User: An exposed tryptophan, with the largest ring system of any side chain, stands out in this site on a type I restriction modification DNA specificity domain-containing protein from Methylococcaceae. What does the site want from a minibinder?

Target: MKLLKQIATIRAGHPFRGKIEEDPNGNARVIQMKDVDAERGVNWDSLVVTDLPGKKQPDWLKPGDLLFAARGNRNFALLLEEVPFDTVLSPHFFHLTVKREAKVLPGFLAWQVNQEPIQQYLQKSSHGSQVQAIGRQELENMALAIPPLEKQHAIVALNKTWQQQLRVMVALTDNMQRTMTGITRQLLRDN

Starting binder: FFEALKEAFEILTEDDDDEEDAEEARRLLEKYRENPSPELMNEVFQAFNRLILRSLDRSQRRQ

Folding the sequences together gives this model.
């Protein structure tokens, strides 16, 4: 078992003061809790655009990084395979970057954090009665099982294949429902 | 999809202790191939996920 702090750098989300002001000409997009679903990922089209003033470089997200939802109804990790815009995280998240020397695939880390053993740890470590809130210390002390890279690759490949199959089946079902709705509407109008 | 599952399965089930869970996962996968459905897909996923988690737990005990 290894602790998360031994595997990844852990950075807090960007420290916004109050409401994020929308600026269509701004330099950054911001991921908020409403933009993220544990199963569907990031909705890149819904991100607020804002201006981050100052001379200091923001903590930009990069492909291969993870976000960790530290607040909300559920605590989870999400791998950012693509980051199409200059984007930062809101304070409800932690920004995780796997250390080069750790011999841990980012996709494997995201997968294991979302599994029942670690989710039970997160539930026991959560503070507050209605919203699960995980602090830096609880996140740092998360214990992970780290198998050889070959097994990590197999697990990541399996999980990726599973997600692709789910997307196909959901898309097919949605198309069938839309087709039946359209046919029904046409039949009702013709009569 | 089935070839990727088969390859991952072989890597994850190198130990004889996993044989019972492996046989169940294979059986469910074949049922899914013959009659795909969201319910069978979920059963296949749960069977493979159980196999993976048991493999990880055994690897940690041996080290």
């Amino acid at each position: 078992m290894k602790l998360l702090k031994q595997i990844a750098t852990i950075r807090a989300g960007h420290p916004f003061r109050g409401k994020i002001e929308e600026d269509p000409n701004g330099n950054a997009r911001v991921i908020q809790m409403k933009d993220v679903d544990a199963e569907r990922g990031v909705n890149w089209d819904s991100l607020v655009v804002t201006d981050l003033p100052g001379k200091k470089q923001p903590d930009w997200l990069k492909p291969g990084d993870l976000l960790f939802a530290a607040r909300g109804n559920r605590n989870f990790a999400l791998l950012l395979e693509e980051v199409p815009f200059d984007t930062v995280l809101s304070p409800h998240f932690f920004h995780l970057t796997v250390k080069r020397e750790a011999k841990v695939l980012p996709g494997f880390l995201a997968w294991q954090v979302n599994q029942e053993p670690i989710q039970q740890y997160l539930q026991k470590s959560s503070h507050g009665s209605q919203v699960q809130a995980i602090g830096r210390q609880e996140l740092e002390n998360m214990a992970l099982a780290i198998p050889p890279l070959e097994k990590q690759h197999a697990i990541v490949a399996l999980n990726k294949t599973w997600q692709q199959q789910l997307r196909v089946m959901v898309a097919l079902t949605d198309n069938m429902q839309r087709t039946m709705t359209g046919i029904t509407r046409q039949l009702l109008r013709d009569n | 999809f089935f070839e990727a599952l088969k390859e991952a399965f072989e890597i994850l089930t190198e130990d004889d202790d996993d044989e019972e869970d492996a046989e169940e996962a294979r059986r469910l996968l074949e049922k899914y191939r013959e009659n795909p459905s969201p319910e069978l897909m979920n059963e296949v996923f749960q069977a493979f996920n159980r196999l993976i988690l048991r493999s990880l737990d055994r690897s940690q005990r041996r080290q």

Model: That tryptophan is the target's Trp111. The binder's third helix lies against it and nearby Trp162, while its first helix meets the target's Ala154 and Leu158. All structures and binding outcomes here are computed, not measured.

Each round is compared with the reference, the best design so far. Replacements are always in the binder, and the residues they contact are the target's.

User: What do Phe48Glu and Leu56Tyr do?

Model: Computed binding goes down. In the reference, third-helix Phe48 rests on Leu158, and Leu56 on Trp111 and Pro147. The variant cannot be placed reliably, but a charge beside leucine or a bulky ring at 56 could be responsible.

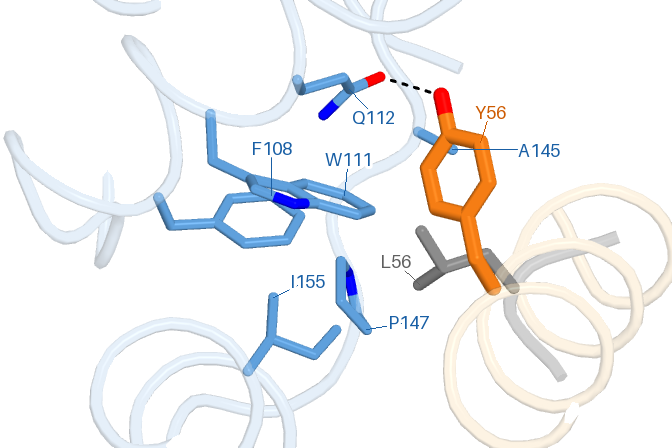
Leu56Tyr near the target's Trp111 and Pro147, with the old side chain gray, the new one orange and target residues blue. Throughout, dashed lines are the polar contacts of just the one model drawn; the text goes by what most predictions agree on, which may be fewer bonds.

User: And Lys31Arg with Met41Leu?

Model: Predicted binding is about the same, so the reference stays. Position 31, in the second helix, has no stable contact either way. In the third, Leu41 keeps methionine's contacts with Trp162, Gln165 and Leu166 but misses Met169, apparently at little cost.

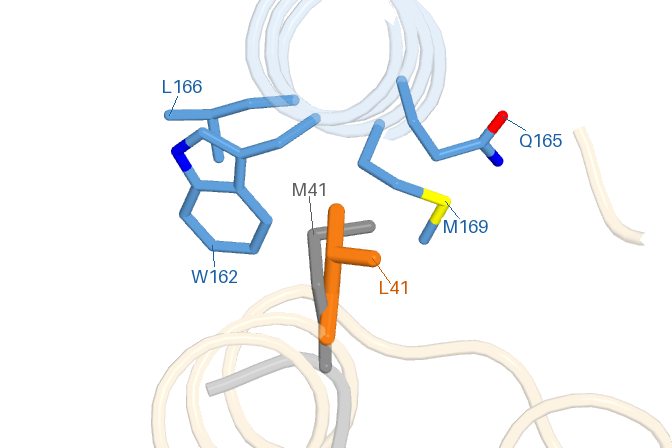
Met41Leu beside the target's Trp162, Gln165, Leu166 and Met169.

User: What if Met41Leu comes with Phe48Leu?

Model: Again the prediction holds level, and neither is kept. Leu41 now touches only Gln165, while Leu48 takes over the ring's contact with Leu158. A smaller hydrophobic side chain seems adequate at 48.

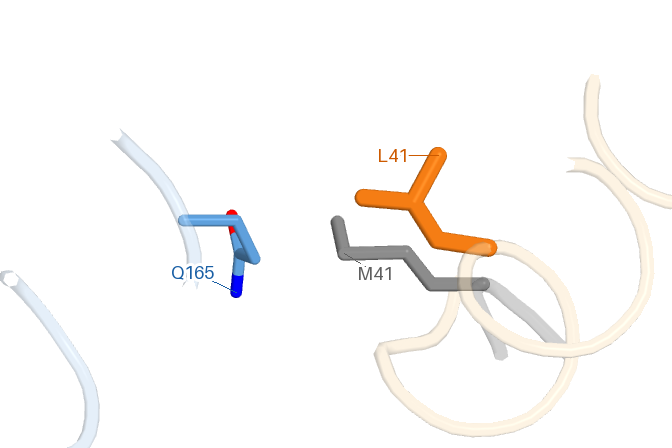
Met41Leu near the target's Gln165, with the old binder laid onto the new pose.

User: How about Phe1Gln and Asn49Leu?

Model: The pair is predicted to bind worse. It removes the N-terminal ring lying on Thr161 and Gln165, and the hydrogen bond from third-helix Asn49 to Gln115. With no trustworthy pose, the cause stays open.

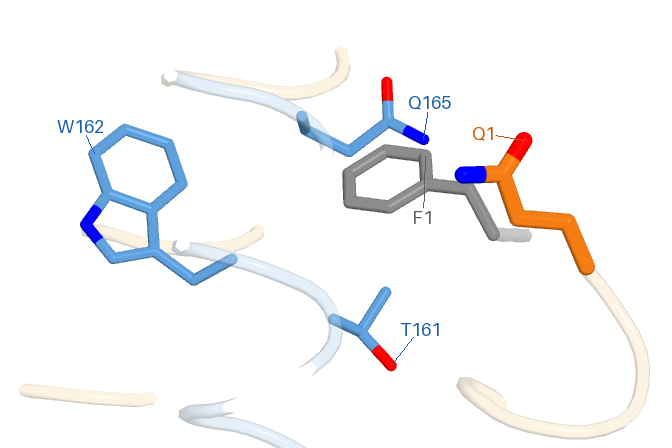
Phe1Gln near the target's Thr161, Trp162 and Gln165.

User: What happens with Asn49Phe and Gln60Arg?

Model: They bring a large predicted gain and become the reference. Phe49 trades the Gln115 hydrogen bond for packing against Trp111, Leu158, Asn159 and Trp162, a largely hydrophobic patch that should suit a ring. Near the third helix's end, Arg60 gives up glutamine's hydrogen bond to the target's Met1 backbone, bonds to the Ala143 backbone instead, and lies along Ile118, Leu144 and Ala145. The whole binder also shifts, so neither replacement can take sole credit.

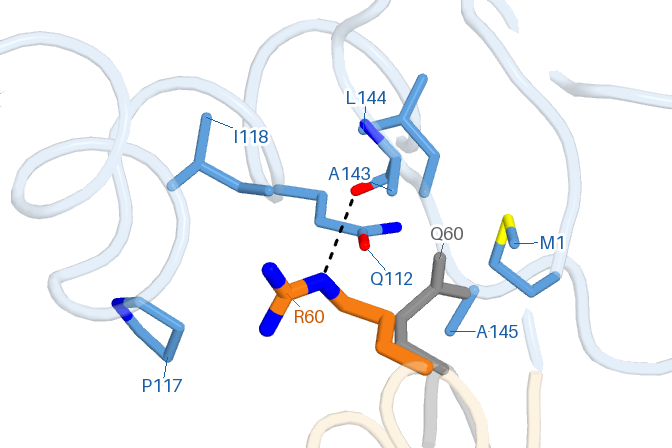
Gln60Arg near the target's Met1, Ala143, Leu144 and Ala145, with the old binder laid onto the new pose.

User: What about Ala4Lys and Ala8Ile?

Model: Computed binding goes up, and both carry forward. Neither first-helix alanine has a steady partner, whereas Lys4 hydrogen-bonds to Thr161 and Ile8 packs against Ala157 and Leu158. Longer side chains probably close a gap. The binder's Glu14 also ends up near the like-charged Glu150.

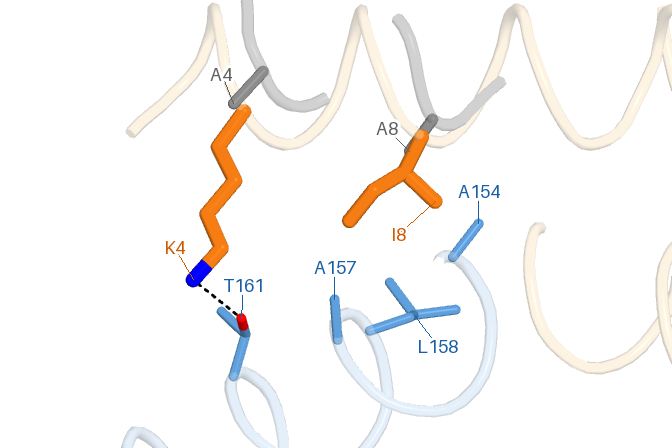
Ala8Ile and Ala4Lys facing the target's Ala157, Leu158 and Thr161.

User: And Ile8Glu with Glu14Asn?

Model: Predicted binding is weaker, so both are dropped. In the loop, Asn14 removes the like-charge pairing and hydrogen-bonds to Lys151. But Glu8 leaves Ala157 and Leu158 for Ala154, and Lys4 loses its hydrogen bond. The lost packing plausibly outweighs the relief in charge.

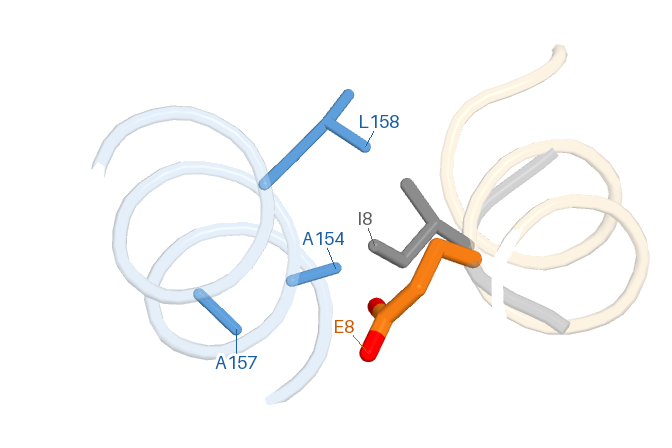
Ile8Glu beside the target's Ala154, Ala157 and Leu158.

User: How do Phe1Asp, Asn42Phe and Leu56Tyr fare?

Model: The result is a large predicted loss, without a dependable pose. In the reference, Phe1 covers Thr161 and Gln165, third-helix Asn42 grazes Trp162, and Leu56 nestles among Phe108, Trp111, Ala145 and Pro147. Tyrosine may crowd that pocket, though its effect is not isolated.

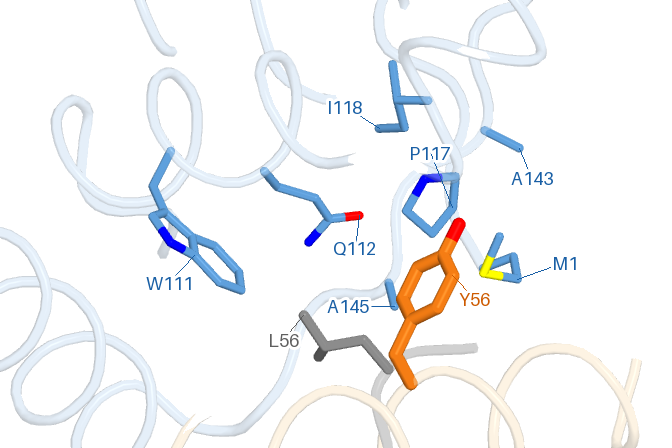
Leu56Tyr near the target's Trp111, Gln112 and Ala145.

User: What of Leu12Tyr, Phe48Leu and Ile52Lys?

Model: Computed binding falls sharply, and the pose is uncertain. First-helix Leu12 only brushes the target, and Phe48Leu is tolerated in an earlier round. Suspicion therefore leans toward Lys52, which puts a charge where isoleucine packs against Trp111 and Ile155, although the larger Tyr12 may contribute.

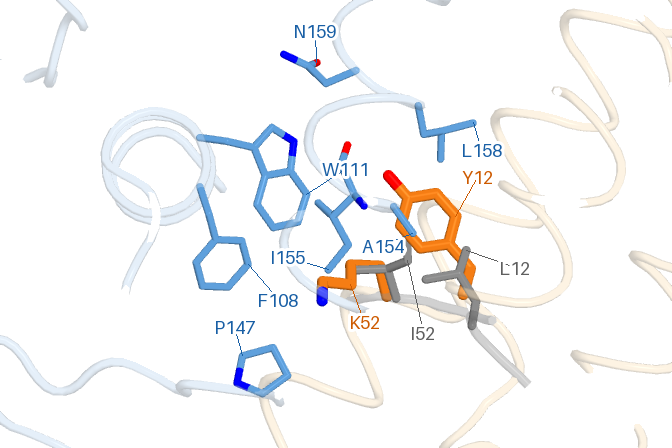
Ile52Lys and Leu12Tyr near the target's Trp111, Ala154 and Ile155, with the variant laid onto the earlier pose.

User: And Leu5Trp with Glu14His?

Model: This variant is predicted to bind far worse. Trp5 packs on Leu158, which leucine hardly reaches, and His14 has no steady partner. Meanwhile the binder's Phe1 loses Gln165, Lys4 its Thr161 hydrogen bond, and Ile8 its Ala157 contact. The big ring may unsettle the first helix.

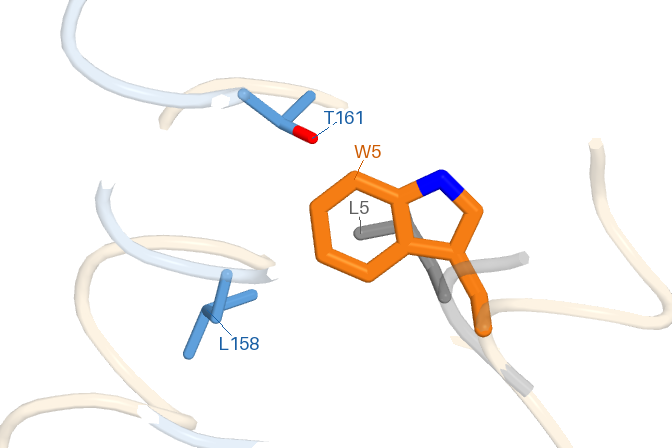
Leu5Trp beside the target's Leu158 and Thr161.

User: What do Pro38Trp and Leu56Pro give?

Model: Predicted binding is much weaker, with no reliable placement. Pro38, early in the third helix, only skims Met169. Proline at 56 removes leucine's reach into its pocket and lacks the backbone hydrogen a helix needs, making it the likelier cause.

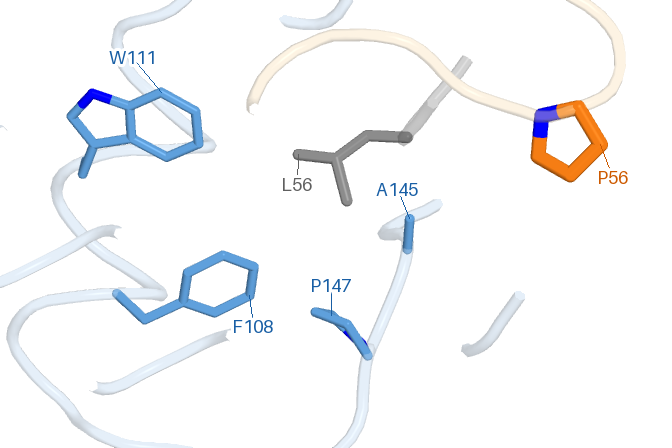
Leu56Pro near the target's Phe108, Trp111, Ala145 and Pro147, with the variant laid onto the earlier pose.

User: How about Phe45Ile, Ile52Asp and Arg60Ile?

Model: Together they cause a large predicted loss. In the reference, third-helix Phe45 spans Leu158, Thr161, Trp162 and Gln165, Ile52 sits on hydrophobic surface, and Arg60 now hydrogen-bonds to Gln112. The variant's pose is unresolved, but losing a ring, burying a charge or removing that bond could each hurt.

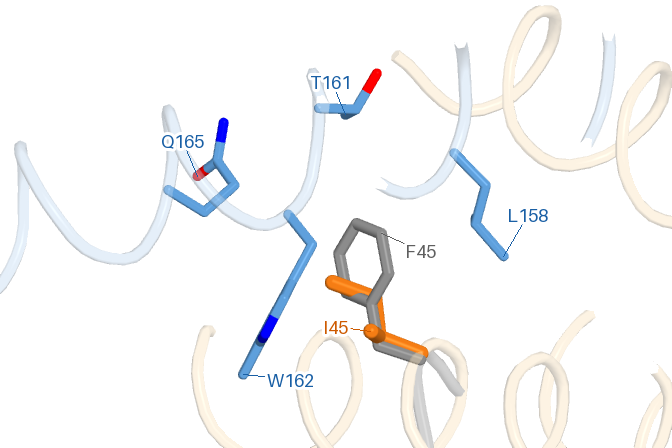
Phe45Ile near the target's Leu158, Thr161, Trp162 and Gln165, with the variant laid onto the earlier pose.

User: And Leu12Val, Phe45Tyr and Leu53Asp?

Model: Computed binding drops steeply. Val12 makes a backbone hydrogen bond to Lys151, and Tyr45 gains a bond to Thr161 while losing Gln165. Asp53 keeps leucine's Gln115 contact but leaves Trp111, and Lys4 loses its hydrogen bond. The new bonds may not make up for weaker cover over the tryptophan.

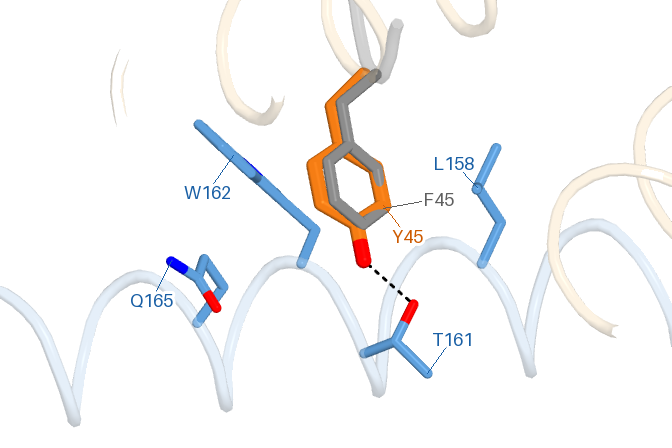
Phe45Tyr against the target's Leu158, Thr161, Trp162 and Gln165.

User: What happens with Leu5Phe, Met41Asp and Leu56Met?

Model: The design is predicted to bind much worse, and no convincing pose emerges. It adds bulk beside Leu158, puts a charge where Met41 meets Gln165, and swaps the branched leucine in the Trp111 pocket for a flexible chain. Their effects cannot be separated.

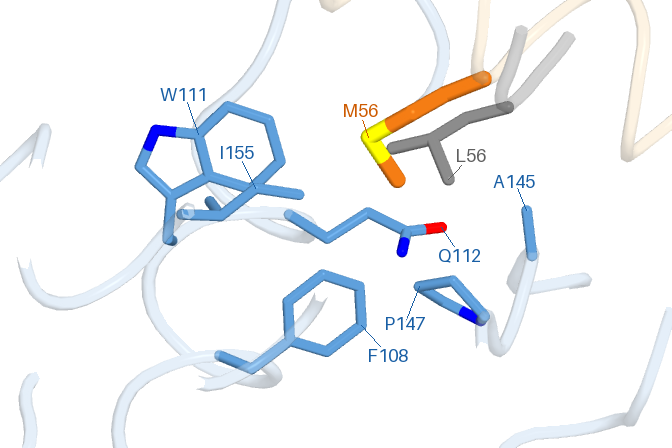
Leu56Met near the target's Phe108, Trp111, Ala145 and Pro147.

User: What about Phe1Met, Glu10Asp and Ser59Phe?

Model: Predicted binding is stronger, making this the reference. The binder's Met1 keeps the Thr161 and Gln165 contacts, and first-helix Asp10, like glutamate, has no steady partner. Late in the third helix, Phe59 packs on Ala145 and Ile146, in a loop that serine scarcely touches. That added hydrophobic contact is a plausible, unproven source of the gain. Lys4 now packs on Thr161 without hydrogen-bonding.

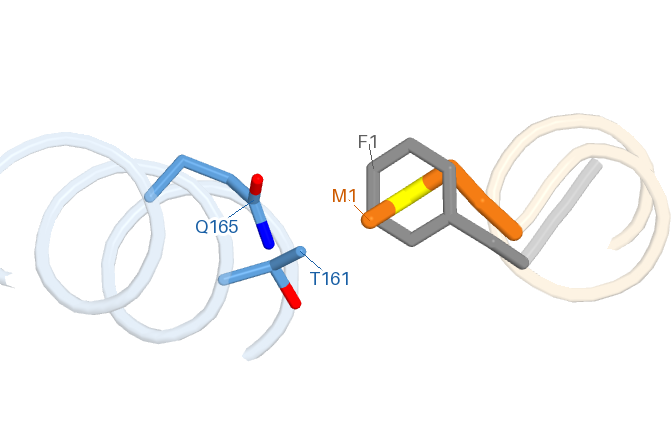
Phe1Met beside the target's Thr161 and Gln165.

User: And Lys4Val with Phe59Tyr?

Model: Computed binding is essentially unchanged, so the reference stands. Val4 only grazes Thr161, and Tyr59 keeps Ala145 while exchanging Ile146 for Pro147. Either ring seems to serve, and lysine looks dispensable.

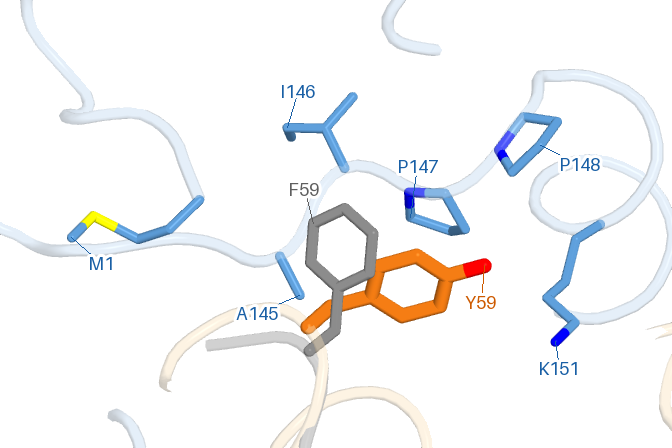
Phe59Tyr beside the target's Ala145, Ile146 and Pro147.

User: What do Met1Trp and Leu56Phe do?

Model: They bring a large predicted loss. Trp1 keeps Thr161 but loses Gln165. Phe56 retains leucine's partners and adds Gln112, yet the binder's Phe59 slips off Ala145 and Lys4 off Thr161. Extra bulk may disturb neighbouring contacts, though the contacts alone hardly explain so large a drop.

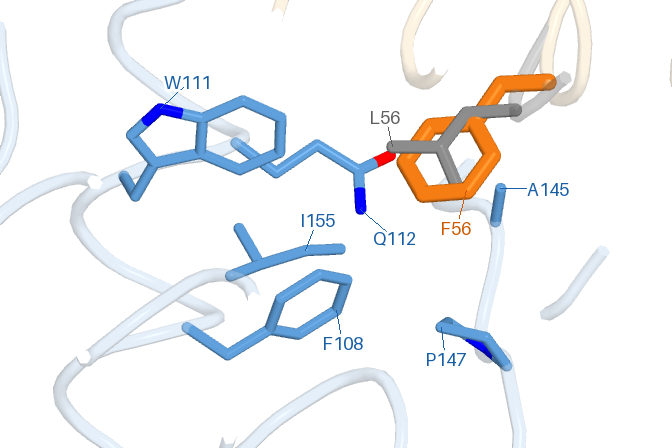
Leu56Phe among the target's Phe108, Trp111, Gln112, Ala145 and Pro147.

User: Which design is best overall, and what does this target want?

Model: The best carries Phe1Met, Ala4Lys, Ala8Ile, Glu10Asp, Asn49Phe, Ser59Phe and Gln60Arg. It has a confidently modelled interface and is predicted to bind far better than the start.

Final binder: MFEKLKEIFDILTEDDDDEEDAEEARRLLEKYRENPSPELMNEVFQAFFRLILRSLDRFRRRQ

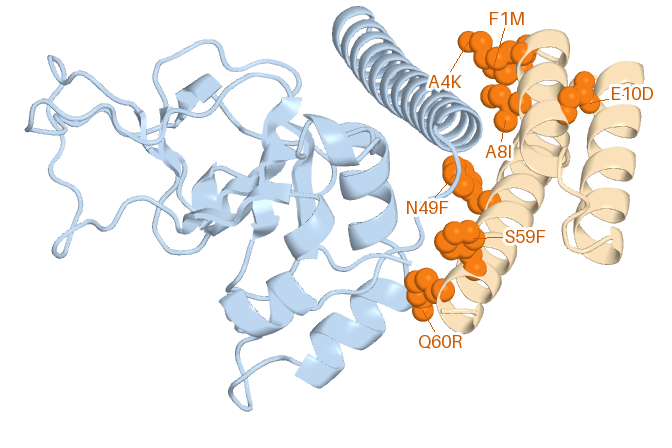
The final complex, target pale blue and binder pale orange, with side chains that differ from the start as orange spheres.

The predictions favor a continuous hydrophobic face on the binder's third helix. Phe45 and Phe49 meet the target's Leu158 and Trp162, while Phe49, Ile52, Leu53 and Leu56 gather around Trp111. Phenylalanine or tyrosine at 59 covers Ala145, as does Arg60, whose hydrogen bonds vary between models. Leucine can serve at 41 and 48.

On the first helix, they favor a branched hydrophobic residue at 8 against Ala157 and Leu158, with methionine or phenylalanine at the N-terminus beside Thr161 and Gln165. At the edge, the binder's Asp15 and Asp17 form salt bridges with Lys151, though neither is varied.

They disfavor charges at 8, 41, 48, 52 and 53, large rings at 5, and every tested substitute for Leu56. Those warnings all come from combined replacements, so they are inferences about individual positions.